The starting design is an 81-residue helical minibinder that lays its second and third helices across an AAA-ATPase-like domain-containing protein from Marinitoga. Every structure here, and every gain, loss or tie, is a computational estimate rather than a measurement.

Target sequence: MGLDEKYIKAIMYSYLVLTPYAMVKMEYPVENGYIDIAMFKRYEEVPYEAIIEVKYIKQKEYTEEKLKMKIKQAKEQIEKYKKSYELNTKNETMKKYIIVFVGKEAKYIEEIK

Starting binder sequence: MSEVEELKKKLKEAIEEIDKSDEISEDDFQSLFSYFFGQLIRVVRRNKKNGDDEEVDEVLEIFLKLFLKMVQKALKKLDDD

The binder's second helix covers target Tyr15, Leu16, Thr19 and Tyr21, then reaches a target loop bearing Pro47 and Tyr48. Its third helix rests on hydrophobic strand residues of the target, including Tyr97, Ile99, Phe101 and Ile109, with salt bridges to target Lys95 and Lys104 at either end. Each mutant is built on the working design, meaning the best so far, and compared with it. Substitutions always refer to the binder.

The first mutant combines Arg45Asn and Gln72Met. Arg45 lies against target Glu45 and Pro47, while Gln72 touches target Glu105 and hydrogen-bonds to the Ala106 backbone. The pair is predicted to make a much poorer binder. No reliable pose emerges, so the cause is uncertain, though methionine cannot reproduce glutamine's hydrogen bond.

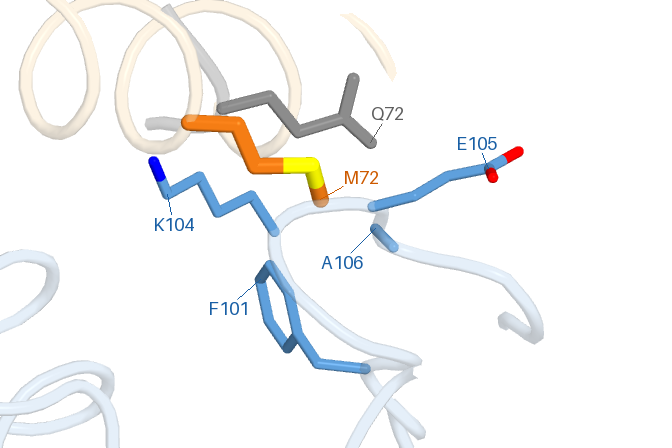
Gln72Met, overlaid on the earlier pose near target Glu105 and Ala106, with the old side chain gray, the new one orange and target residues blue. Only one of the repeated predictions is pictured each time, with dashes for its possible hydrogen bonds; a bond that most other predictions lack is treated as absent in the text.

Next come Leu64Lys and Leu78Phe. Leu64 sits on target Tyr97 and Ile109, and Leu78 grazes target Tyr7. This mutant is expected to bind worse. Phe78 reaches target Met1 and Leu3, but Lys64 keeps only Tyr97, and binder Asp57 loses its salt bridge. Placing a charge on the hydrophobic strands probably costs more than the new ring returns.

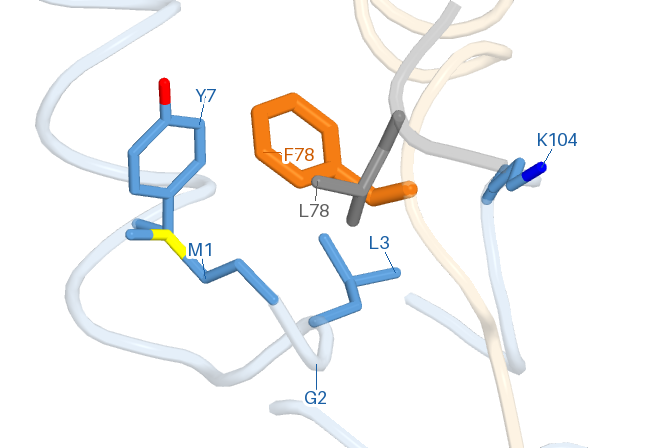
Leu78Phe beside target Met1, Leu3, Tyr7 and Lys104.

Phe29Lys, Leu60Asp and Asp79Gln replace, respectively, a contact with target Tyr15, contacts with target Tyr48 and Lys95, and the salt bridge to target Lys104. The prediction: a far weaker binder. It cannot be placed with confidence, plausibly because two hydrophobic contacts become charged just as an ion pair disappears.

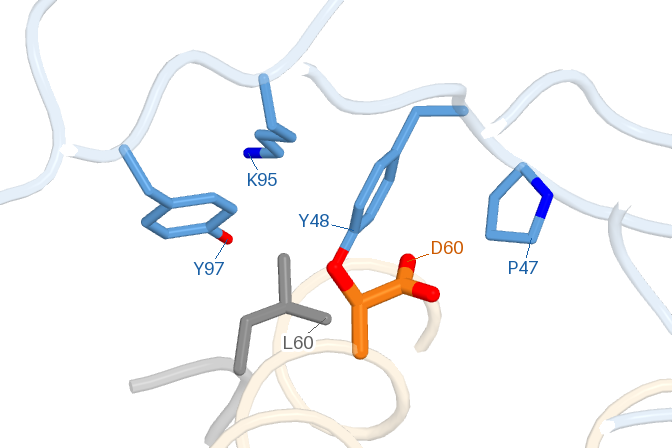
Leu60Asp with target Tyr48, Lys95 and Tyr97.

Phe37Tyr and Leu60Phe alter a ring lying on target Thr19, Tyr21 and Met39 and the leucine beside target Tyr48 and Lys95. In the model, they appear beneficial to binding. Both new residues keep the same partners, and binder Leu64 gains target Ile99. The larger side chains may fill the interface more snugly, though neither can be credited alone. Both enter the working design.

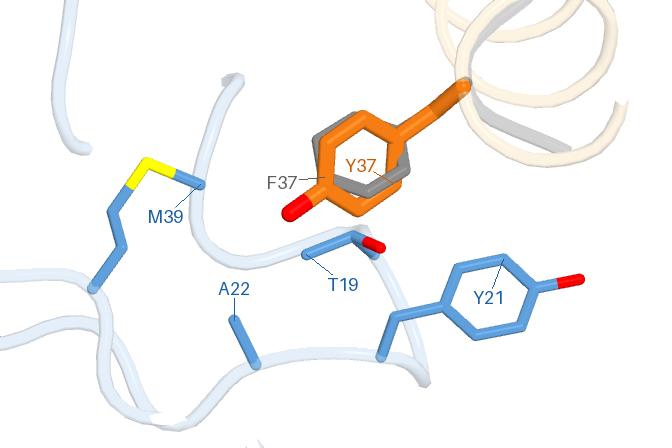
Phe37Tyr among target Thr19, Tyr21 and Met39.

Glu61Phe and Leu64Met face the strands, where Glu61 skims target Tyr97 and Leu64 contacts target Tyr97, Ile99 and Ile109. Against the working design, they are predicted to weaken binding. Phe61 spreads over target Tyr97, Ile109, Glu110 and Glu111, but Met64 retains only Tyr97. Branched leucine may fit this spot better than a flexible chain.

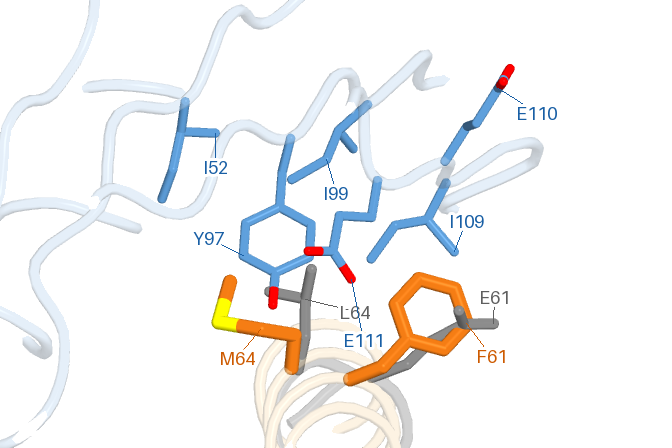
Leu64Met and Glu61Phe near target Tyr97, Ile99 and Ile109.

Another mutant carries Phe33Tyr, Lys48Arg and Leu68Lys. Phe33 covers target Tyr15, Leu16 and Thr19; Lys48 hydrogen-bonds to the target's Pro47 backbone; Leu68 nestles among target Ile99, Phe101, Ala106 and Ile109. This one is computed to bind much worse. Tyr33 loses Tyr15, Arg48 loses the hydrogen bond, and Lys68 loses Ile99 and Phe101. Burying lysine's charge is a likely contributor.

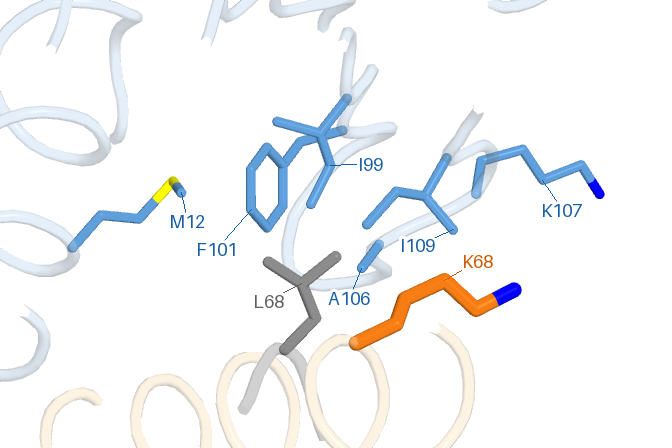
Leu68Lys among target Ile99, Phe101, Ala106 and Ile109.

Val56Ala and Leu64Gly shorten the residue on target Tyr48 and the one on target Tyr97, Ile99 and Ile109. The expected result: a far poorer binder. Ala56 hardly reaches Tyr48, and Gly64 makes no lasting contact. Glycine probably leaves a cavity and may also loosen the helix.

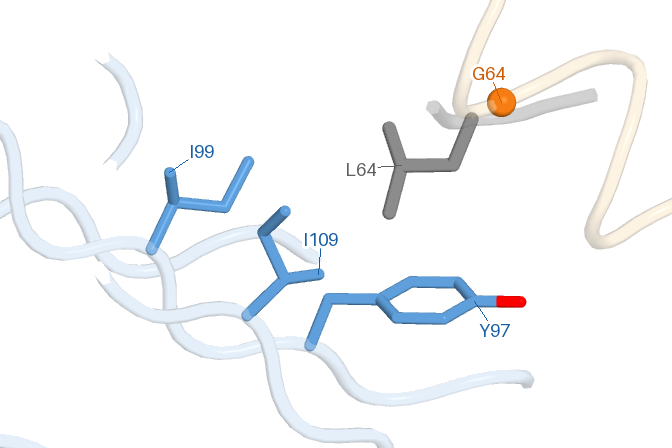
Leu64Gly opposite target Tyr97, Ile99 and Ile109.

Glu26Lys and Ala74Ser change residues that only brush target Tyr15 and Ile11, respectively. Together they appear strongly detrimental to predicted binding. Lys26 meets target Tyr15 and Leu18, and Ser74 hydrogen-bonds to Tyr15, while binder Lys48 loses its bond to the target backbone. These contacts do not explain so large a drop.

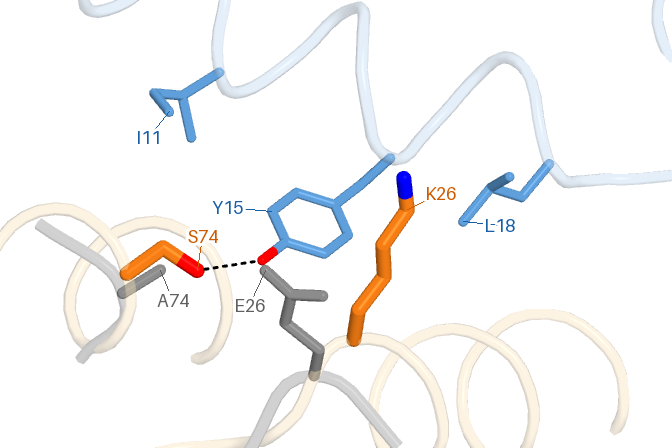
Glu26Lys and Ala74Ser around target Ile11, Tyr15 and Leu18.

Ile41Leu, Val56Pro and Asp80Gln follow. Ile41 rests on target Tyr21 and Pro47, Val56 on target Tyr48, and Asp80 lightly on target Met1 and Lys104. The trio is predicted to leave the binder much weaker. Leu41 adds target Val46, Pro56 makes a backbone hydrogen bond to Tyr48, and Gln80 has no steady partner. Binder Val44 and Lys48 each lose a hold on the target loop, perhaps because proline distorts the start of the third helix.

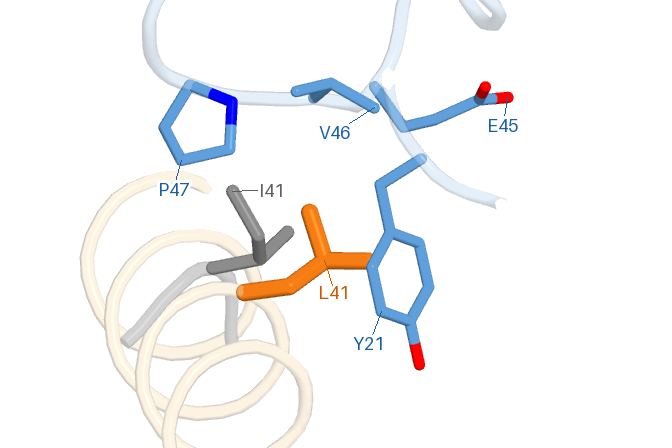
Ile41Leu beside target Tyr21, Val46 and Pro47.

Arg45Gln, Lys48His and Asp57Glu vary three charged residues. Arg45 touches target Glu45, Lys48 holds target Pro47 and Tyr48, and Asp57 pairs with target Lys95 and Lys113. As modelled, the mutant binds worse. Gln45 hydrogen-bonds to the Glu45 backbone, but His48 nearly lets go of the loop and Glu57 bridges only to Lys95. Side-chain reach seems to matter for these polar contacts.

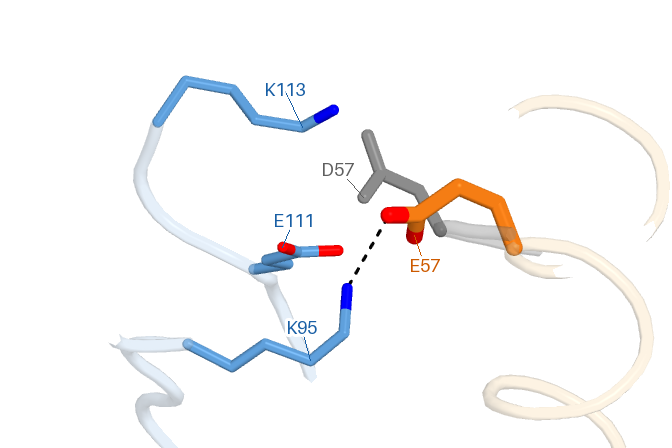
Asp57Glu near target Lys95, Glu111 and Lys113.

Tyr37His, Val56Leu and Leu68Ala act on the ring over target Thr19, Tyr21 and Met39, the valine on target Tyr48, and the leucine beside target Ile99 and Phe101. The forecast: a poorer binder than the working design. His37 hydrogen-bonds to Thr19 and Tyr48 but loses Met39, Leu56 disengages, and Ala68 keeps only target Ile109. The new hydrogen bonds apparently cannot repay the lost packing.

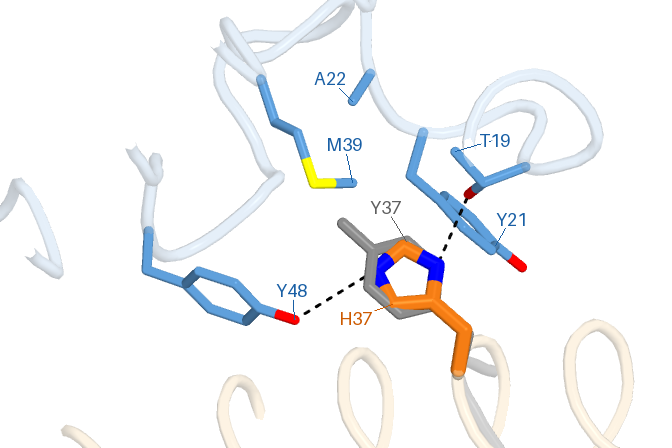
Tyr37His with target Thr19, Tyr21, Met39 and Tyr48.

Gln72Val and Asp80Asn replace the glutamine bonded to the target's Ala106 backbone and an aspartate grazing target Met1 and Lys104. They appear very harmful to computed binding. Val72 contacts target Phe101 and Ala106 and Asn80 hydrogen-bonds to Lys104, but the pose shifts and the second helix loses several contacts. Glutamine's hydrogen bond may help hold the binder in register.

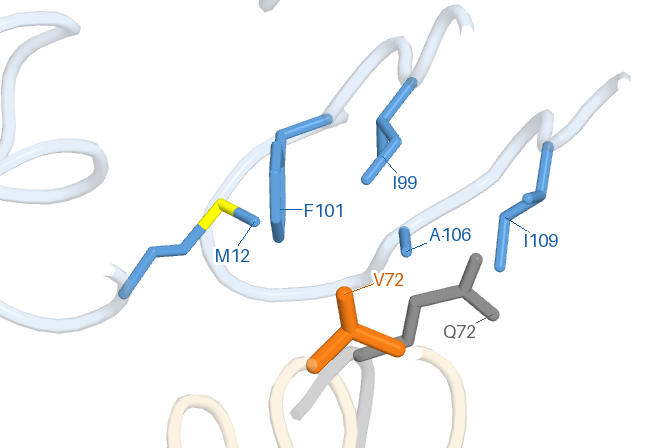
Gln72Val near target Phe101 and Ala106, with the old binder overlaid on the new pose.

Asp57Tyr, Phe60Arg and Asp80Ala change the partner of target Lys95 and Lys113, the ring on target Tyr48 and Lys95, and that same peripheral aspartate. They are predicted to yield a weaker binder. Arg60 hydrogen-bonds to Tyr48 and pairs with target Glu111, Tyr57 leans on Glu111, and Ala80 sits free. The likely trouble is that Lys95 trades a negative neighbour for a positive one.

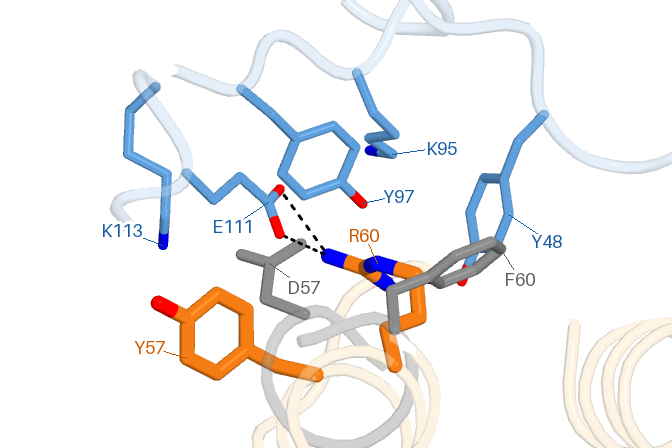
Phe60Arg and Asp57Tyr among target Tyr48, Lys95, Glu111 and Lys113.

Ile41Val and Gln72His revisit the contact with target Tyr21 and Pro47 and the hydrogen bond to target Ala106. This mutant is expected to bind less well. Val41 keeps both partners, whereas His72 lies against target Lys104 and Glu105 without the bond. That again points to glutamine's value, although no mutant changes it alone.

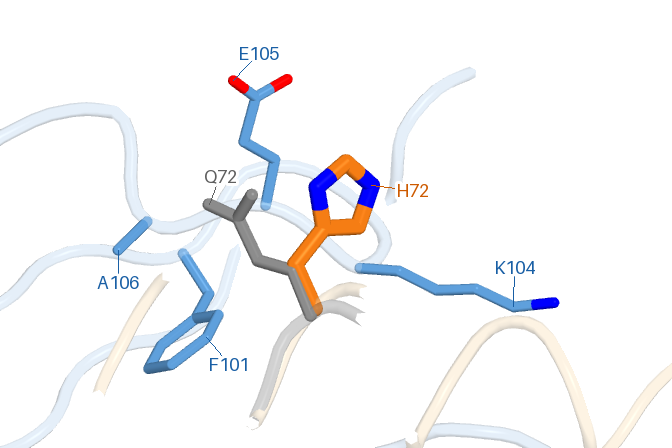
Gln72His beside target Lys104, Glu105 and Ala106.

Phe29Leu, Gln30Arg and Glu61Phe come next. Phe29 touches target Tyr15, Gln30 touches target Leu18, and Glu61 just reaches target Tyr97. The prediction: a better binder. Leu29 keeps Tyr15, Arg30 lies along Tyr15 and Leu18 and hydrogen-bonds to the target's Ser14 backbone, and Phe61 covers target Ile109 and Glu110. Arginine's reach and the added ring may both help, which suggests that Met64 was the liability when Phe61 appeared earlier. All three substitutions are carried forward.

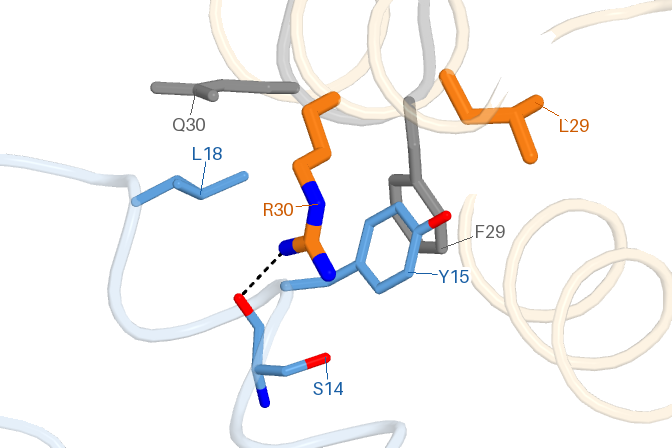
Gln30Arg and Phe29Leu against target Ser14, Tyr15 and Leu18.

Ser34Val, Asp53Lys and Ala74Thr lie at the rim. Ser34 brushes target Leu18, Asp53 has no regular partner, and Ala74 skims target Ile11 and Tyr15. They appear inconsequential for predicted binding. Val34 settles on Leu18, Thr74 contacts Ile11 and hydrogen-bonds to Tyr15, and Lys53 stays free. Such edge contacts may be worth little, and the working design stands.

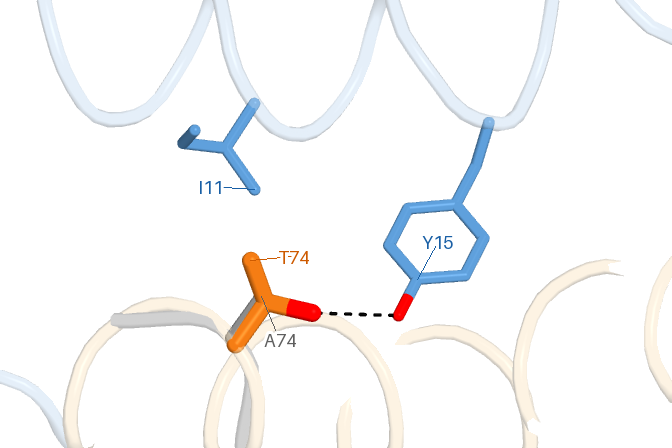
Ala74Thr next to target Ile11 and Tyr15.

Arg45Lys and Met70Ile swap residues resting on target Glu45 and Tyr15, respectively. They are predicted to leave binding about unchanged. Each keeps its partner, presumably because the charge of one and the hydrophobicity of the other are preserved. Neither is adopted.

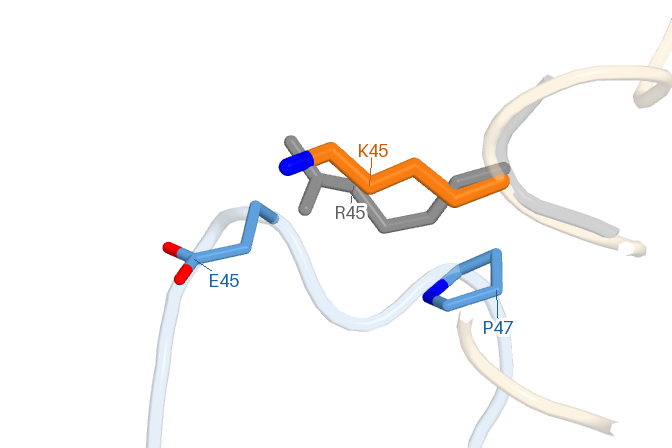
Arg45Lys beside target Glu45 and Pro47.

The best design overall carries Phe29Leu, Gln30Arg, Phe37Tyr, Leu60Phe and Glu61Phe, and is predicted to bind far better than the start, with a confidently modelled interface.

Final binder sequence: MSEVEELKKKLKEAIEEIDKSDEISEDDLRSLFSYFYGQLIRVVRRNKKNGDDEEVDEVFFIFLKLFLKMVQKALKKLDDD

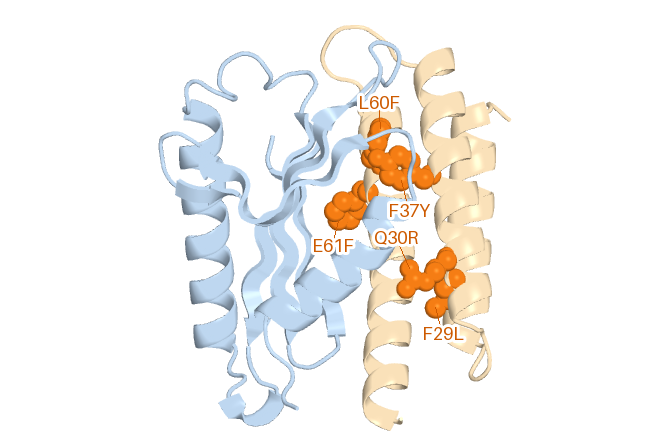
The final complex, with the target pale blue, the binder pale orange and side chains that differ from the start as orange spheres.

For this target, the predictions favor a broad hydrophobic face held by a few well-placed polar contacts. On the binder, that means leucines at 64 and 68 against the target's strands, aromatic rings at 37, 60 and 61, and Val56 beside target Tyr48. Binder Leu29, Arg30 and Phe33 cover the helix around target Tyr15, as does the untested Phe67. The favored polar anchors are binder Arg30, Lys48 and Gln72, each bonded to the target backbone, and Asp57 and Asp79, which face target lysines.

Because the substitutions come in groups, each single-position preference is an inference. Still, the predictions argue against charged or tiny side chains at binder positions 60, 64 and 68, against glycine or proline in the third helix, and against replacing Gln72. Conservative changes at the rim can be tolerated, but new contacts there are not expected to make up for lost packing in the core.